Biochemist: The target is a PAS domain-containing protein from Ferrovibrio.

Target sequence: MGLMLEGAPQLTLDTLRALYNYWAGKRNGRALPDRADIDPIEMKAWLGNLMLVERIDGNDYLYRLYGSTFVNQFKVDMTGKRVNGLPEKQAELLRSEYDAVVHSGIPMSRRYTATFDYTSRDKRSTWQVERSWERLALPLTAGGPDVKMLLVAAFPLEPAPEDRLS

Starting minibinder: MSFSDLINEFLNFFGLQPGVSLADLAKAAGKSEEELVKELKNATIKITIDIDGKKYTFEFDPDKDIEKYKEKIKQ

In silico complex, binder last:
Amino acid sequence: MGLMLEGAPQLTLDTLRALYNYWAGKRNGRALPDRADIDPIEMKAWLGNLMLVERIDGNDYLYRLYGSTFVNQFKVDMTGKRVNGLPEKQAELLRSEYDAVVHSGIPMSRRYTATFDYTSRDKRSTWQVERSWERLALPLTAGGPDVKMLLVAAFPLEPAPEDRLS
Amino acid sequence: MSFSDLINEFLNFFGLQPGVSLADLAKAAGKSEEELVKELKNATIKITIDIDGKKYTFEFDPDKDIEKYKEKIKQ
């Protein structure tokens, strides 16, 4: 790895490091790449795991692109939907993440674990499943000086745990 | 919108972050997705997102929550 620039995110997945380098290469001496510099054809290796999110009026965000891997796996397409249209608890968490990147202009990465817990109504049966992910959010301008869009990617940290027991 | 659709949106954390898929759950339970969805109607479920030790918990109880989430998802 070469020298990391100030504000460069800590990433463990090579796929996300490559996406970061793609984004950084589009800066061309500017502080941030513009949306017009980003080409879906060039990004085809990540496209199924990408979201493009636009900052809109009302302290809100609009999903302009929602990766087909997420649609196929979770049977939900967020394209054209708004963060403030989600239940408030979920919307608040997401706004907090996007606001931090928008206001700082600094890429964000994080690792997280999603744990599903099942409890039968009589409380006699319980089980859980968990999955870990690495998420990268990259700021973009769009014809002006301010961050207007976010390029967001998420990839699993482990292969699907087909042989794991919990 | 079907209950299966609502469950998938809840598992996908309403498009916020990918979480645990219905297929993952079905495989872990040794059941078809259809069989699992029927069981989930009669359970309390919870998704916890752990980010660097800080936990965010989202609960779903079909008896209490289905109408609330149906309205939000339509918008």

Structural biologist: All the structures and outcomes here are predicted, not measured.

Biochemist: What does Pro18→Ala/Ile51→His/Lys72→Leu do to the binder?

Structural biologist: It is predicted to destabilize the complex severely. Ala18 loses proline's fit against target Phe70, Phe74 and Trp133, His51 trades target Arg110 for Leu93 and Tyr112, and Leu72 only grazes target Pro87. The binder also shifts, and no single substitution can be blamed. The starting design remains the parent.

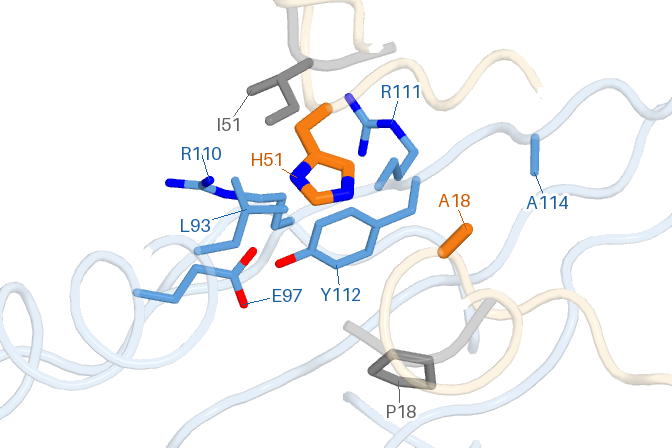
Pro18→Ala/Ile51→His near target Leu93, Arg110 and Tyr112, with the old binder overlaid on the new pose, old side chains gray, new ones orange and target residues blue. Throughout, dashed lines are the polar contacts of just the one model drawn; only those that persist from model to model count as bonds in the text.

Biochemist: And Glu39→Tyr/Thr48→Ile?

Structural biologist: Predicted binding is essentially unchanged, so the parent stays. Tyr39 reaches target Ser120, Ser125 and Trp127, but the binder shifts and its Pro18 leaves target Phe70 and Phe74. Ile48 keeps the backbone hydrogen bond to target Thr115, which needs no particular side chain.

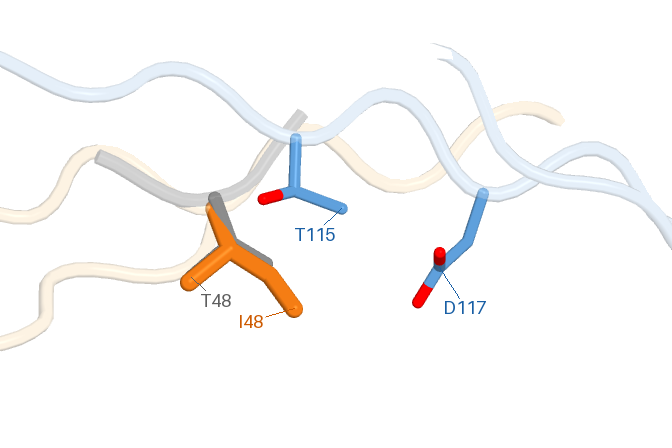
Thr48→Ile beside target Thr115 and Asp117.

Biochemist: How does Pro18→Gly/Ala29→Lys fare?

Structural biologist: The modelled interface improves, and this mutant becomes the parent. In the second helix, Lys29 lies against target Trp127, where alanine had no steady contact. Gly18 only brushes the target's aromatic residues, but neighbouring binder Gln17 gains a hydrogen bond to target Tyr63. Glycine may let the loop settle differently, though either substitution could be responsible.

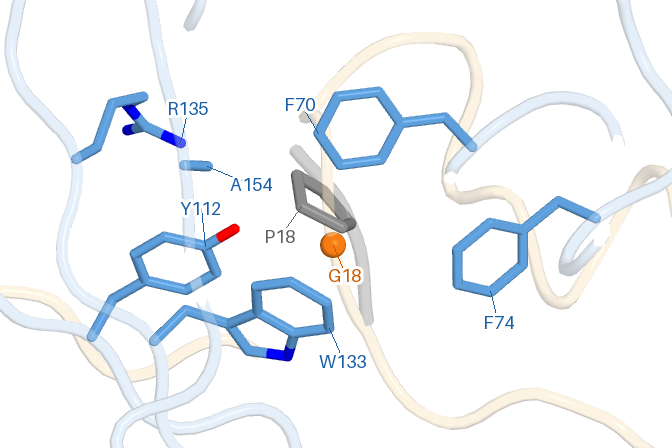
Pro18→Gly among target Phe70, Phe74, Tyr112 and Trp133.

Biochemist: What about Asn12→Phe/Lys29→Trp/Phe58→Gln?

Structural biologist: It is predicted to be tolerated, without displacing the parent. Phe12 adds contacts with target Tyr66 and Met78, Trp29 still meets target Trp127, and Gln58 largely lets go of target Lys89. Gains and losses may cancel.

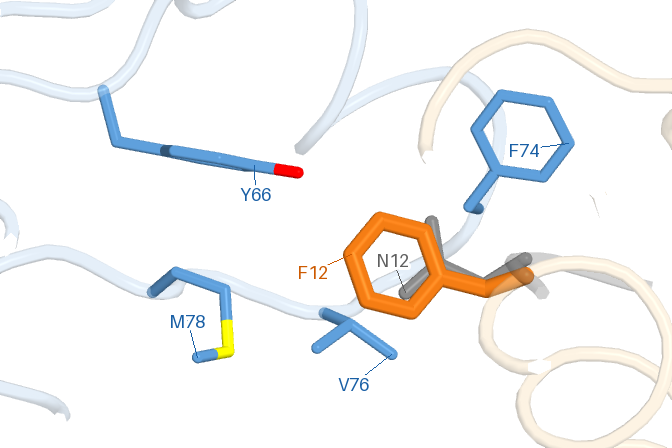
Asn12→Phe with target Tyr66, Phe74, Val76 and Met78.

Biochemist: And Phe14→His/Leu16→His/Val20→Thr?

Structural biologist: Predicted binding is reduced. His14 loses target Pro87, His16 gives up backbone hydrogen bonds to target Tyr112 and Arg135, and Thr20 keeps target Phe116 but loses Ala114, Val129 and Arg131. Greater polarity at 16 and 20 may unseat this binder loop.

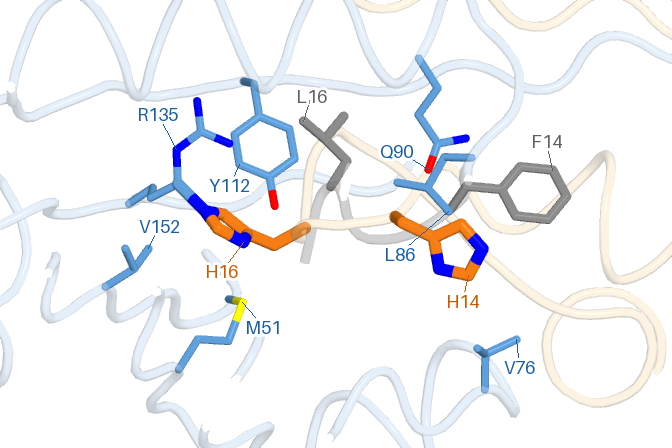
Phe14→His/Leu16→His near target Gln90, Tyr112 and Arg135.

Biochemist: What happens with Glu9→Phe/Asp24→Pro?

Structural biologist: The modelled interface deteriorates sharply. Phe9 settles against target Val76, but Pro24 forfeits the salt bridge to target Arg131. Proline also lacks an amide hydrogen and could disturb the second helix, although its effect isn't isolated.

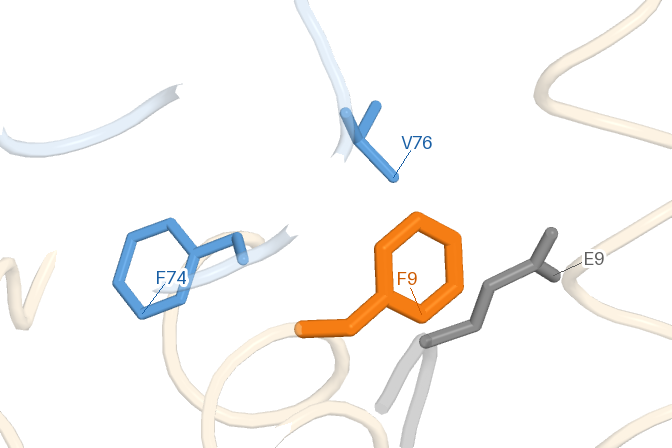
Glu9→Phe beside target Phe74 and Val76.

Biochemist: And Asn12→His/Ile49→Leu/Asp63→Glu?

Structural biologist: That is expected to enhance affinity, and all three carry forward. In the first helix, His12 keeps target Phe74 and Val76, adds Phe70 and hydrogen-bonds to Tyr66. A polar ring plausibly suits this aromatic patch, but the credit may be shared. Leu49 retains target Tyr112 and Ala114, while the longer Glu63 rests against target Arg121 and preserves that salt bridge.

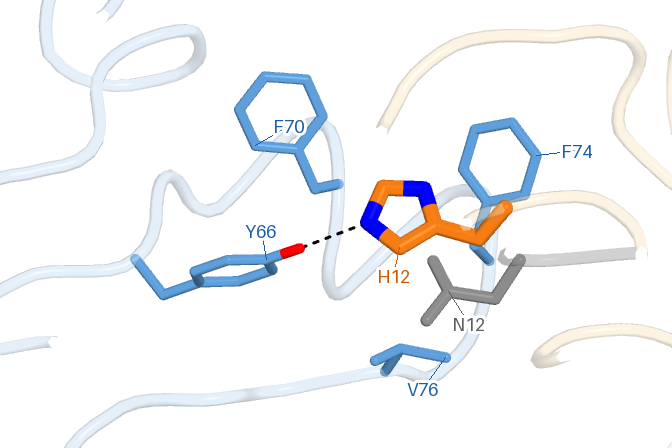
Asn12→His among target Tyr66, Phe70, Phe74 and Val76.

Biochemist: How about Asn42→Gln/Asp61→Pro?

Structural biologist: It is predicted to be highly damaging. Both positions release target Arg121: Gln42 loses a backbone hydrogen bond and Pro61 a salt bridge. The binder moves, and its His12 parts from target Tyr66, suggesting that the hold on this arginine helps orient the whole interface.

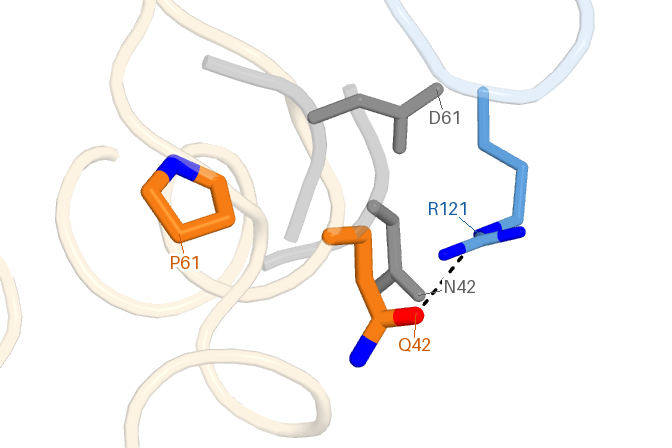
Asn42→Gln/Asp61→Pro around target Arg121.

Biochemist: What does Phe13→Tyr/Phe14→Leu/Glu39→Lys give?

Structural biologist: It is expected to reduce affinity. Tyr13 loses target Val76 and Met78, perhaps because its hydroxyl fits poorly on that greasy surface. Leu14 withdraws from target Lys89 and scarcely reaches Gln90, while Lys39 leans on target Tyr118.

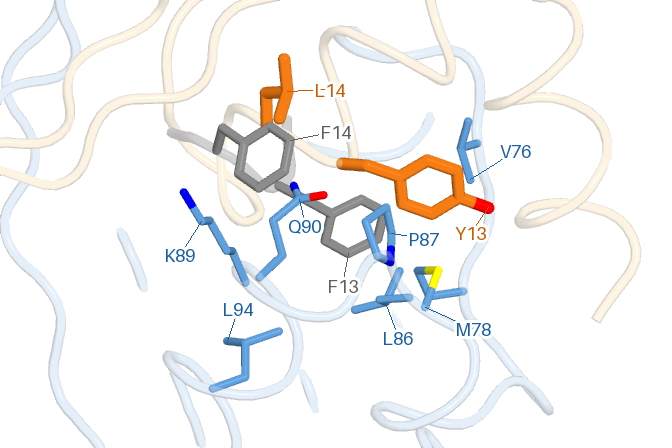
Phe13→Tyr/Phe14→Leu near target Val76, Met78, Leu86 and Gln90.

Biochemist: And Gln17→Phe/Ala43→Asp?

Structural biologist: Predicted binding is greatly reduced. The parent's Gln17 hydrogen-bonds to target Tyr63, Tyr66, Tyr98 and Arg135. Phenylalanine cannot, and lies against target Leu93, Leu94 and Tyr112. Asp43 gains a hydrogen bond to target Tyr118, so the lost polar network seems the likelier cause.

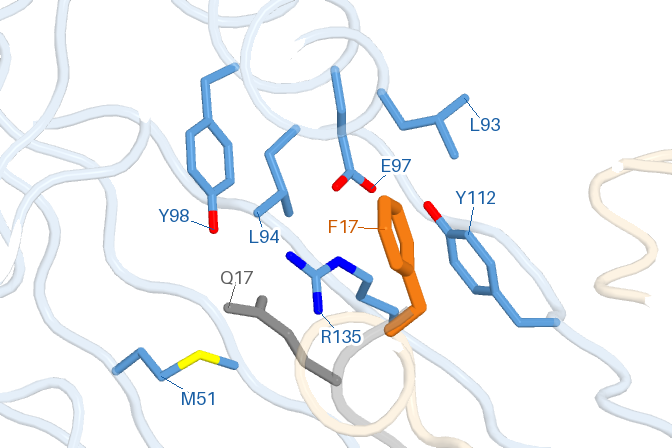
Gln17→Phe with target Leu93, Leu94, Tyr98, Tyr112 and Arg135.

Biochemist: What about Phe14→Ser/Val20→Ile?

Structural biologist: This mutant is predicted to stabilize the complex and becomes the parent. Ser14 replaces the ring's contacts with a hydrogen bond to target Gln90. The larger Ile20 reaches target Phe116 while keeping Val129, Glu130 and Arg131. Binder Asp52 also extends the backbone pairing to target Arg111. The two substitutions' contributions can't be separated.

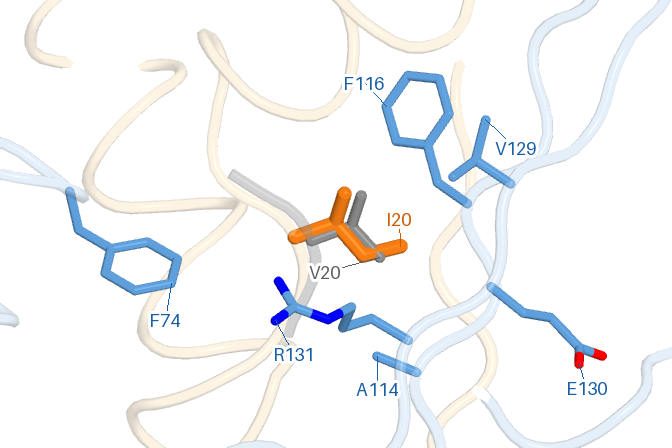
Val20→Ile beside target Phe116, Val129, Glu130 and Arg131.

Biochemist: And Leu11→Ile/Asn42→Asp/Lys72→Phe?

Structural biologist: The modelled interface is about as good as before, and the parent stays. Ile11 keeps target Phe116 and adds Phe74. Asp42 adds a salt bridge to its backbone bond with target Arg121, and Phe72 merely skims target Gly85. Meanwhile, binder Ile51 loses target Leu93.

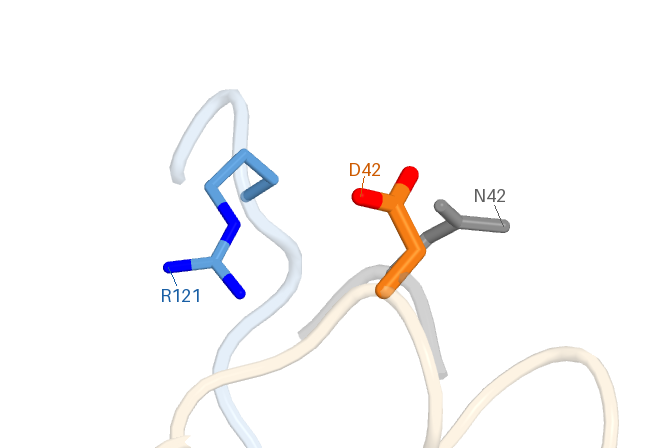
Asn42→Asp beside target Arg121.

Biochemist: How does Leu11→Ile/Gln17→Ser/Leu49→Ala do?

Structural biologist: It is predicted to be damaging. Ile11 still meets target Phe116, but Ser17 loses glutamine's hydrogen bonds, presumably being too short. On the binder's first strand, Ala49 no longer reaches target Tyr112. Either truncation could matter.

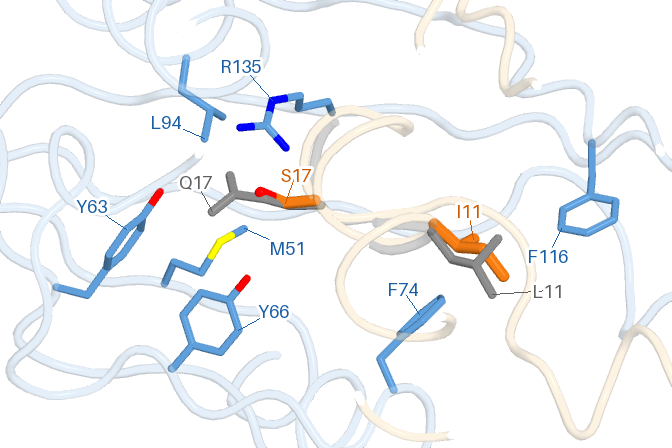
Leu11→Ile/Gln17→Ser with target Met51, Tyr63, Tyr66, Phe116 and Arg135.

Biochemist: And just Leu11→Ile/Asn42→Asp?

Structural biologist: Predicted binding is effectively unchanged, so neither is kept. The extra contact with target Phe74 and the salt bridge to target Arg121 reappear without evident benefit. The similar outcome with and without Lys72→Phe suggests that it matters little here.

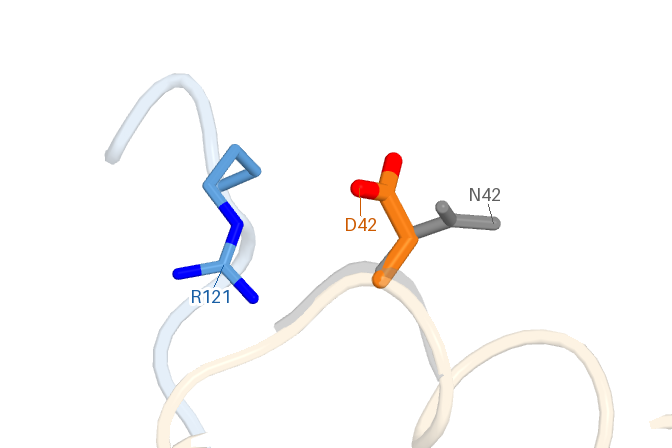
Asn42→Asp with target Arg121.

Biochemist: What about Asn8→Gln/Phe13→Leu/Leu40→Phe?

Structural biologist: It is predicted to be tolerated, but no advance. Gln8 keeps target Phe74 and Lys75. The smaller Leu13 loses target Val76, Met78 and Leu94, while Phe40 in the third helix adds target Phe116 and Trp127, possibly compensating.

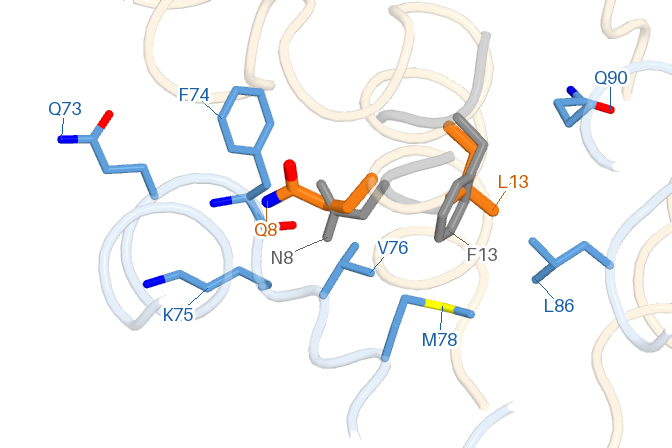
Asn8→Gln/Phe13→Leu near target Phe74, Lys75, Leu86 and Gln90.

Biochemist: Which design is best overall?

Structural biologist: The current parent, whose predicted binding is greatly improved over the start. It carries Asn12→His/Phe14→Ser/Pro18→Gly/Val20→Ile/Ala29→Lys/Ile49→Leu/Asp63→Glu.

Final sequence: MSFSDLINEFLHFSGLQGGISLADLAKAKGKSEEELVKELKNATIKITLDIDGKKYTFEFDPEKDIEKYKEKIKQ

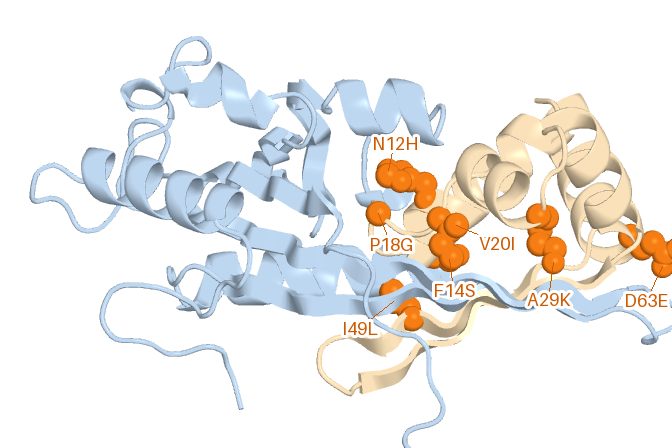
The final complex, with the target pale blue, the binder pale orange and side chains that differ from the start as orange spheres.

Biochemist: So what does this target want from a binder?

Structural biologist: The predictions favor a binder strand, around residues 44 to 50, paired with the target's backbone, plus a helix and loop that combine hydrophobic contact with well-placed hydrogen bonds. Substitutions came in groups, so individual preferences are inferences.

Among polar binder residues, they favor Gln17 for the target's tyrosines and Arg135, His12 for target Tyr66, and Ser14 for target Gln90. Acidic side chains at binder positions 24 and 63 complement target Arg131 and Arg121. The binder does best with hydrophobic side chains at 13, 16, 20 and 49, glycine at 18, and a side chain at 29 long enough to reach target Trp127.

They disfavor mutants that replace binder Gln17 with a nonpolar or short residue, make 16 and 20 polar, trim 49 to alanine, or put proline at 24 or 61. Extra contacts alone often leave predicted binding unchanged.